Mutations in a nanobody modelled against a bacterial OmpR/PhoB-type domain-containing protein

Target sequence: MLEISLHRPDRIIFEGKEVKVTTIGFSLLYLLAQHRGQVVSYKDILKKLWKDEDVAIYTQINYHICRIRKDISKAINNKSRYVKKIRIIFKTVPGRGLMLDIKEKELETNF

Starting nanobody (VHH) sequence: QVQLVESGGGLVQPGRSLRLSCAASGYTGSILVMAWYRQAPGKQRELVASIFLGGWTIYADSVKGRFTISRDNGKNTVYLQMNSLKPEDTAVYYCNVNFGDYWGQGTQVTVSS

The site on the target comprised the helical residues T23, I24, F26, S27, Y30, L31, Q34, K47, K48 and L49, together with the loop residues L6, H7, P9, W50 and K51. Residues are numbered sequentially along each chain, not by an antibody scheme. All structures, and all judgments of whether a mutation helped or hurt binding, came from computation rather than measurement.

In the starting model, nanobody L32 in CDR1 rested against target I24, L49 and W50. In CDR2, F52 met target S27 and L49, W56 lay across target Y30, L31, Q34, K48 and L49, and I58 touched target L6 and Y30. In CDR3, the N98 backbone was hydrogen-bonded to target T23, and F99 contacted target P9 and F26. Framework residues Y37, E46 and L47 engaged target L6 and H7. Each candidate was made by mutating the current lead, initially this nanobody, and was compared with it.

The first candidate, G54E in CDR2, was predicted to be strongly deleterious. The glycine had lain lightly against the target stretch from K47 to K51, and with glutamate the complex could not be modelled reliably. Although nearby lysines might seem to invite an acidic residue, the position probably lacked room for it or required a backbone conformation that favors glycine.

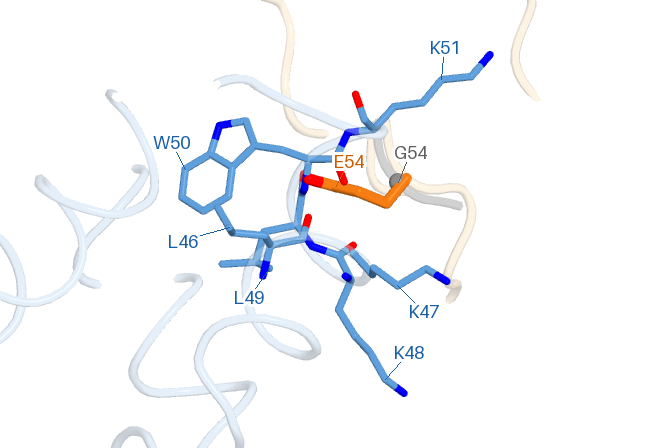
G54E laid onto the starting pose beside target residues L46 to K51, with the old residue in gray, the new side chain in orange and target residues in blue. Dashes in these pictures mark polar contacts in a single prediction; some don't hold up in repeat predictions, and the text doesn't count them.

L32F in CDR1 and L53R in CDR2, introduced together, were predicted to be beneficial. F32 kept the leucine's contacts with target I24, L49 and W50 and added T23 and S27, suggesting that the ring filled this partly hydrophobic surface more completely. R53, like the leucine before it, only grazed target L49 and K51. Nanobody F99 gained contact with target T23 and lost F26. The contacts pointed toward F32, but this candidate could not separate the two mutations. It became the current lead.

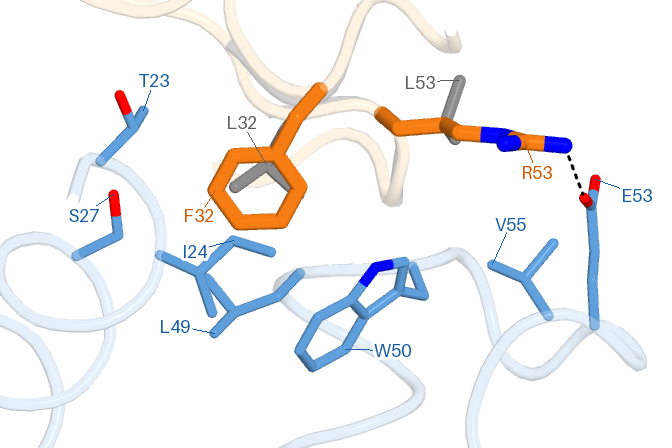
L32F and L53R with target T23, I24, S27, L49, W50, E53 and V55.

The predicted effect of F32S was strongly negative. The phenylalanine had spanned target T23, I24, S27, L49 and W50, whereas the serine variant had no dependable binding mode. A small polar side chain presumably left the nonpolar surface of this patch uncovered.

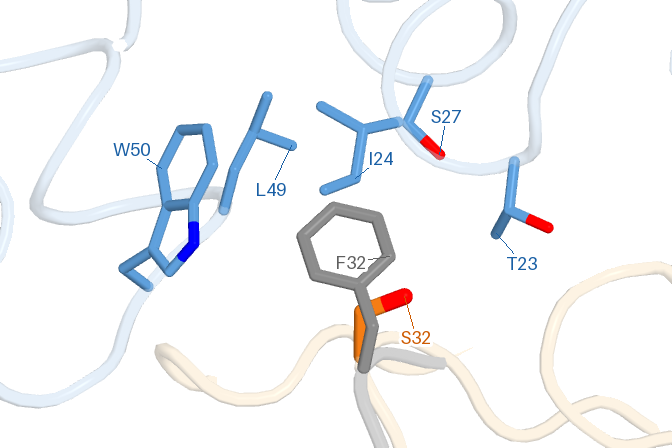
F32S with target T23, I24, S27, L49 and W50.

F32W ranked far worse than the current lead. It too gave no reliable placement on the target, although tryptophan is aromatic and largely hydrophobic. Taken with leucine and serine, this suggested a space of limited size that a phenyl ring filled and an indole overfilled. F32 was retained.

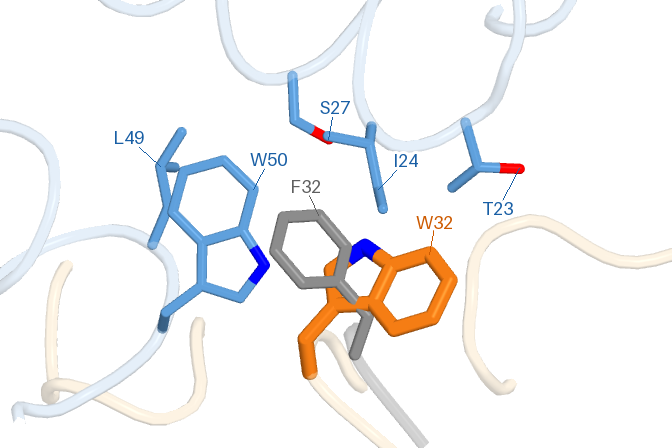
F32W with target T23, I24, S27, L49 and W50.

G55S, in CDR2, was predicted to be helpful. The glycine had only brushed target K48. The serine formed main-chain hydrogen bonds with target K47 and K48, as well as a further bond to the K47 backbone. Nanobody W56 also gained a main-chain bond with target K48, and F99 recovered its contact with target F26. A small hydroxyl-bearing residue appeared well suited to the backbone groups exposed near the end of this target helix. The mutation was carried forward.

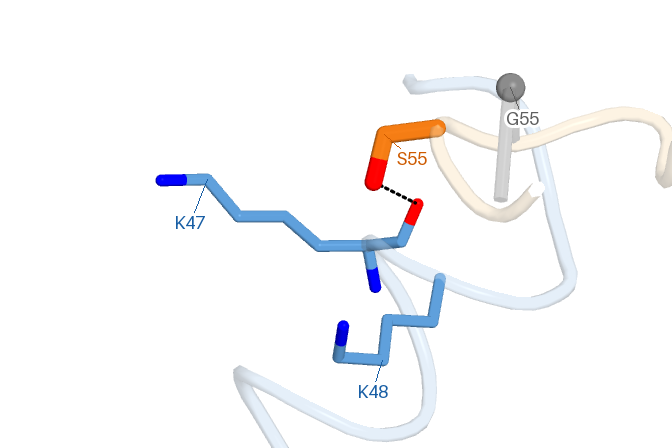
G55S with target K47 and K48.

The candidate carrying I58L in CDR2 scored far below the current lead. Leucine touched target L6 and Y30 just as isoleucine had, and the only contact lost was between nanobody Y37 and target H7. These contacts did not explain so large a penalty.

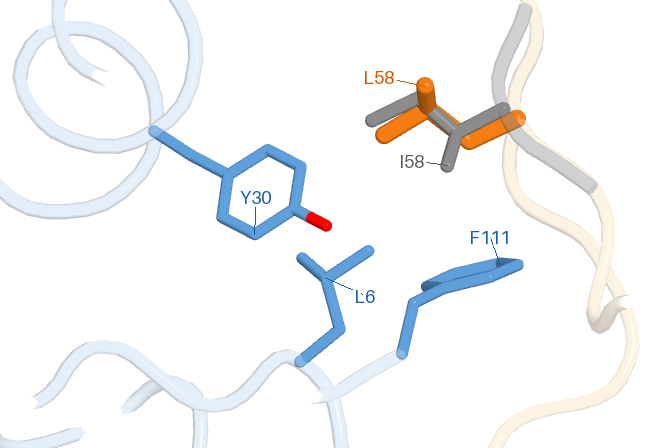
I58L with target L6, Y30 and F111.

S55R was predicted to be harmful. The serine's hydrogen bonds to target K47 and K48 disappeared, and the arginine placed its positive charge near target K51. Main-chain bonds from nanobody G54 to target L49 and from nanobody W56 to target K48 were also lost, as was the contact of F99 with target F26, although F32 was seen against target T23. Repulsion from this lysine-rich stretch may have pushed CDR2 out of hydrogen-bonding range. S55 was kept.

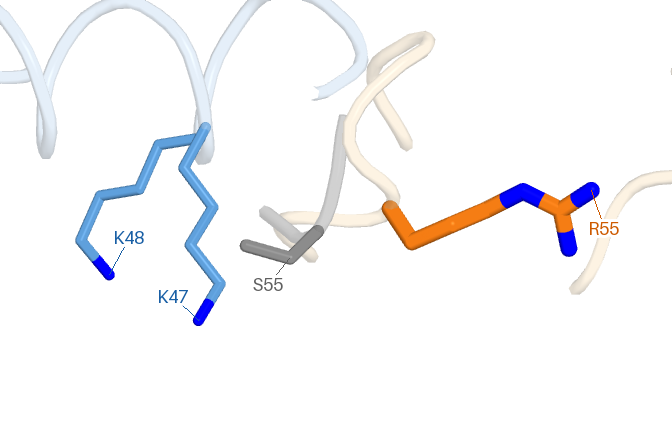
S55R with target K47 and K48.

For R53V, the predicted effect was strongly negative. In the current lead, nanobody R53 had by now settled against target K51 and formed a salt bridge with target D54. With valine, no credible complex emerged. Loss of the salt bridge was one possible cause, and the short, β-branched shape of valine was another.

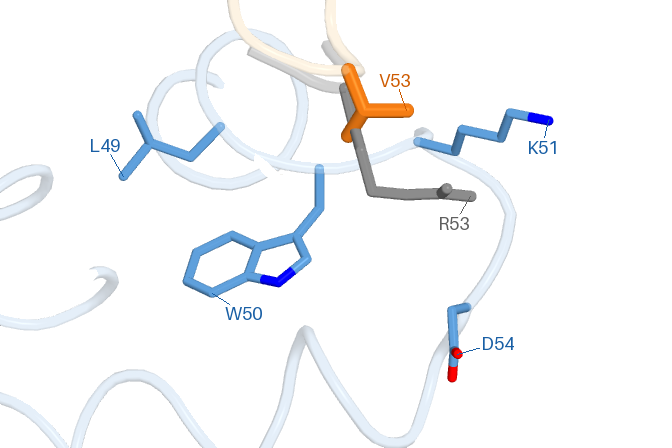
R53V with target L49, W50, K51 and D54.

R53L, which restored the starting residue, ranked better than the current lead. The leucine gave up the contact with target K51 and the salt bridge with target D54, and lay against target W50 instead. The salt bridge was therefore dispensable, perhaps because an exposed ion pair was worth less than hydrophobic contact with the tryptophan. The result also suggested that the earlier gain from the double mutation had come from L32F. This candidate, carrying F32, L53 and S55, became the current lead.

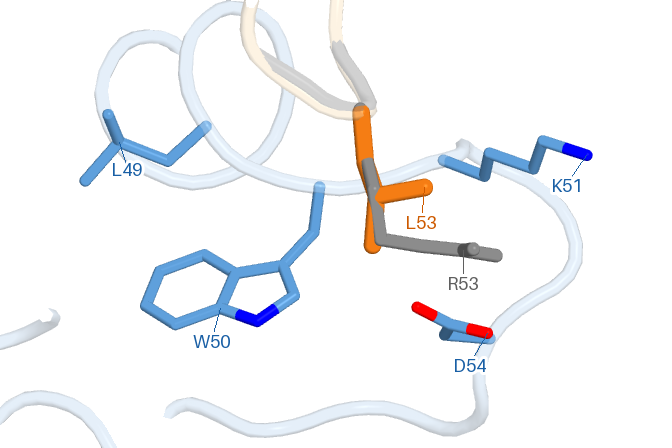
R53L with target L49, W50, K51 and D54.

N98D, in CDR3, was predicted to be neutral. Both residues bonded to target T23 through their backbone, which probably explained why exchanging an amide for a similarly sized carboxylate mattered so little. The current lead kept N98.

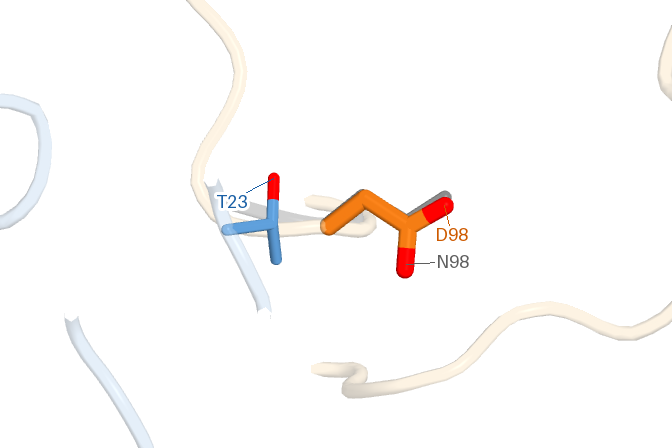
N98D with target T23.

The combination of I58L and Y59F, both in CDR2, scored far below the current lead. L58 kept the contact with target Y30 but lost the one with target L6. Y59 had made no consistent contact, and F59 came only marginally within reach of target F111. The earlier result made I58L the likelier cause, but the pair alone could not establish this.

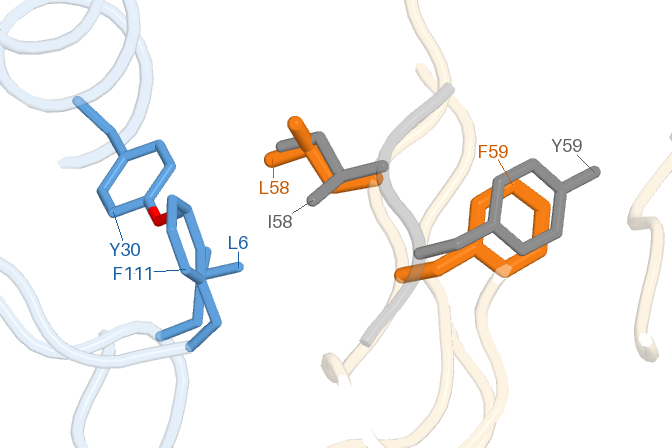
I58L and Y59F with target L6, Y30 and F111.

I58L alone, now in the lead containing L53, was predicted to be strongly deleterious. Leucine again held target Y30 and lost L6, and the main-chain bonds from nanobody G54 to target L49 and from nanobody S55 to target K48 disappeared. This mutation was thus sufficient for a large penalty. Since leucine fared badly whether or not it reached target L6, the β-branched shape of isoleucine may have mattered for supporting the strand and positioning CDR2.

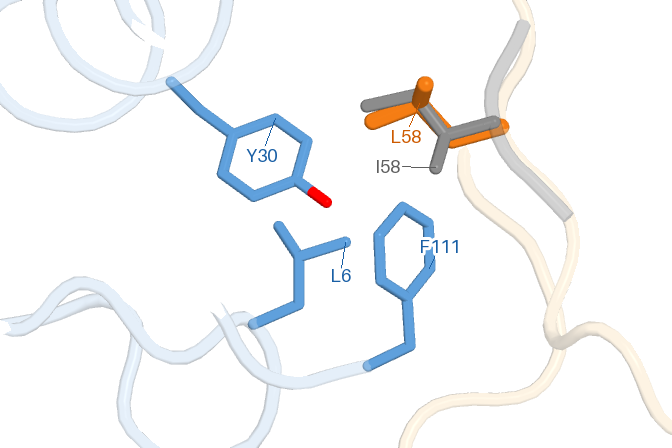
I58L with target L6, Y30 and F111.

Y59F alone was predicted to be harmless, ranking about level with the current lead. Neither ring made a persistent contact with the target, so the hydroxyl appeared to contribute little. This supported I58L as the source of the penalty in the pair. Y59 was left in place.

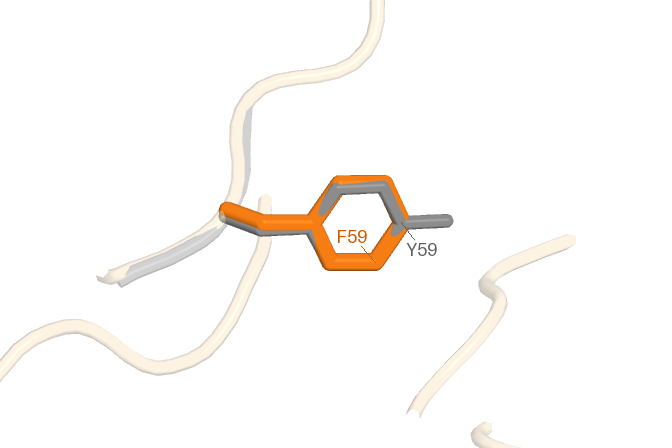
Y59F, with no target residue close enough to be drawn.

Y59H ranked worse than the current lead. The histidine made only a glancing contact with target F111, where tyrosine had made no lasting one, and this did not account for the decline. Because phenylalanine was tolerated, a six-membered aromatic ring may have served the nanobody's own structure better than the smaller, more polar imidazole.

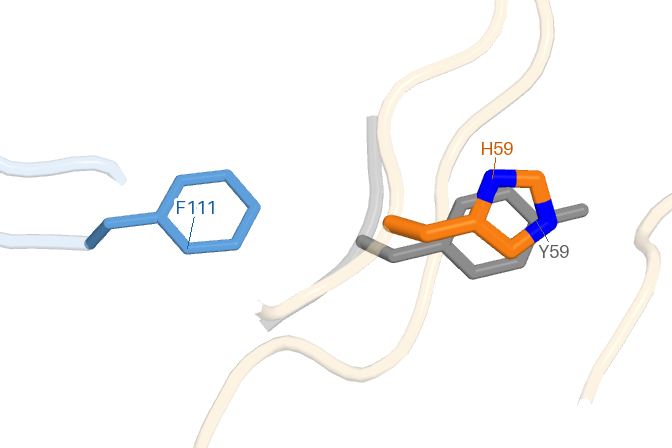
Y59H with target F111.

The predicted effect of L53I was strongly negative. Leucine had rested on target W50, but its isomer yielded no trustworthy model of the complex. Valine and isoleucine, both β-branched, had now failed where leucine and arginine were accommodated. Branching next to the backbone therefore seemed a more likely obstacle than size or charge.

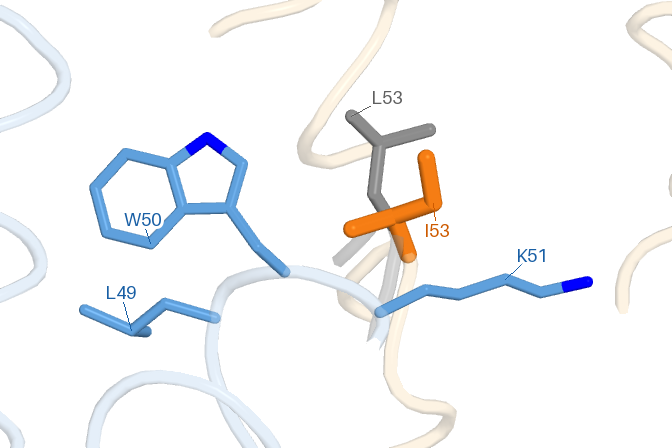
L53I with target L49, W50 and K51.

G54E in CDR2 together with F99W in CDR3 was predicted to be very harmful. In the current lead, G54 made a main-chain hydrogen bond with target L49, and F99 lay against target P9, T23 and F26. The double mutant could not be placed with confidence. G54E had already had that effect alone in the starting nanobody, so no conclusion could be drawn about F99W.

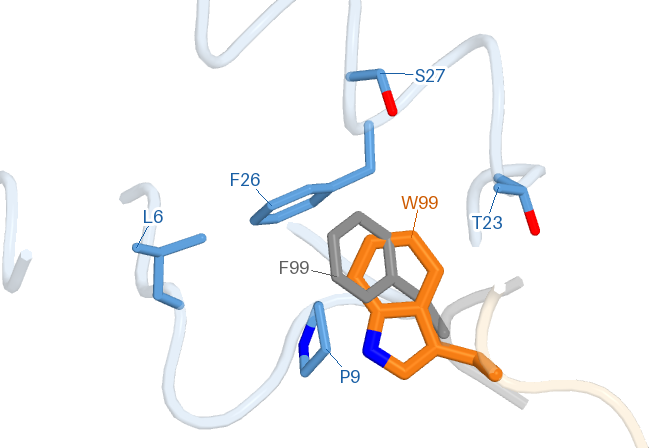
F99W, from the candidate that also carried G54E, with target L6, P9, T23, F26 and S27.

F52T, in CDR2, scored far below the current lead. The threonine still touched target L49 and gained a hydrogen bond to the backbone of target K48, but it lost the ring's contact with target S27. Nanobody S55 also lost its hydrogen bonds to target K47 and K48. The new polar contact apparently could not replace a ring that both covered the target surface and held the neighboring loop in position.

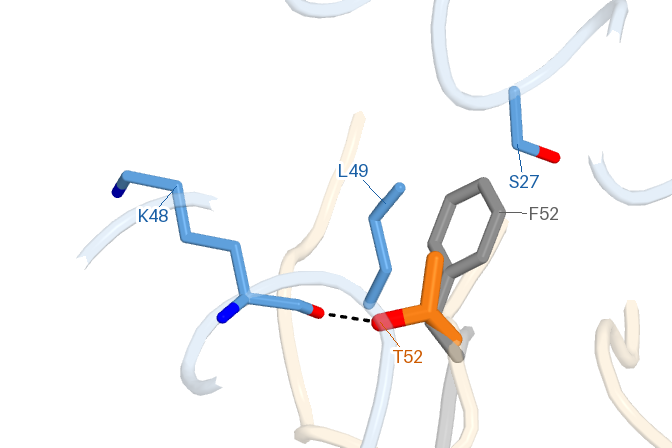
F52T with target S27, K48 and L49.

The best design overall was the lead obtained with R53L, which differed from the starting nanobody only by L32F and G55S. It ranked far better than the start, and its predicted interface was of moderate confidence.

Final nanobody sequence: QVQLVESGGGLVQPGRSLRLSCAASGYTGSIFVMAWYRQAPGKQRELVASIFLGSWTIYADSVKGRFTISRDNGKNTVYLQMNSLKPEDTAVYYCNVNFGDYWGQGTQVTVSS

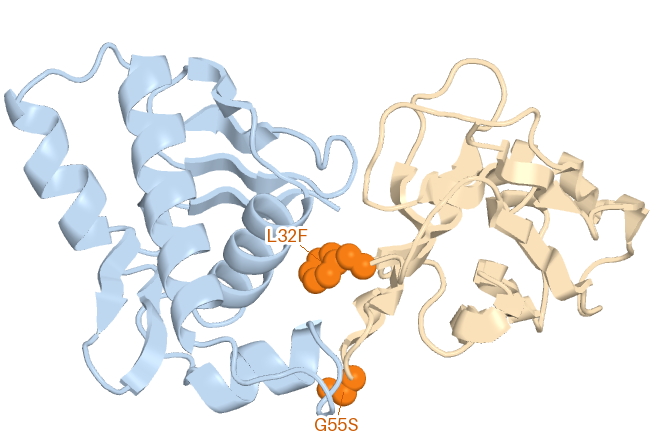
The whole final complex, with the target in pale blue, the nanobody in pale orange and the side chains that differ from the start as orange spheres.

For this target, the predictions favored closely fitted hydrophobic side chains beside a CDR2 loop that could hydrogen-bond to the target backbone from K47 to L49. In the nanobody, they favored phenylalanine at 32 against target I24, L49 and W50, phenylalanine at 52 against target S27 and L49, leucine at 53 against target W50, and isoleucine at 58 against target L6 and Y30. Glycine at 54 and a small polar serine at 55 suited the backbone pairing. Nanobody W56, F99, Y37, E46 and L47 completed the modelled interface, although none was varied on its own. Position 98 accepted asparagine or aspartate, and position 59 tyrosine or phenylalanine.

The predictions disfavored serine or tryptophan at 32, threonine at 52, β-branched residues at 53, glutamate at 54, arginine at 55 near the target's lysines, leucine at 58 and histidine at 59. Shape appeared to matter as much as chemical class, since exchanging leucine and isoleucine at either 53 or 58 greatly weakened predicted binding.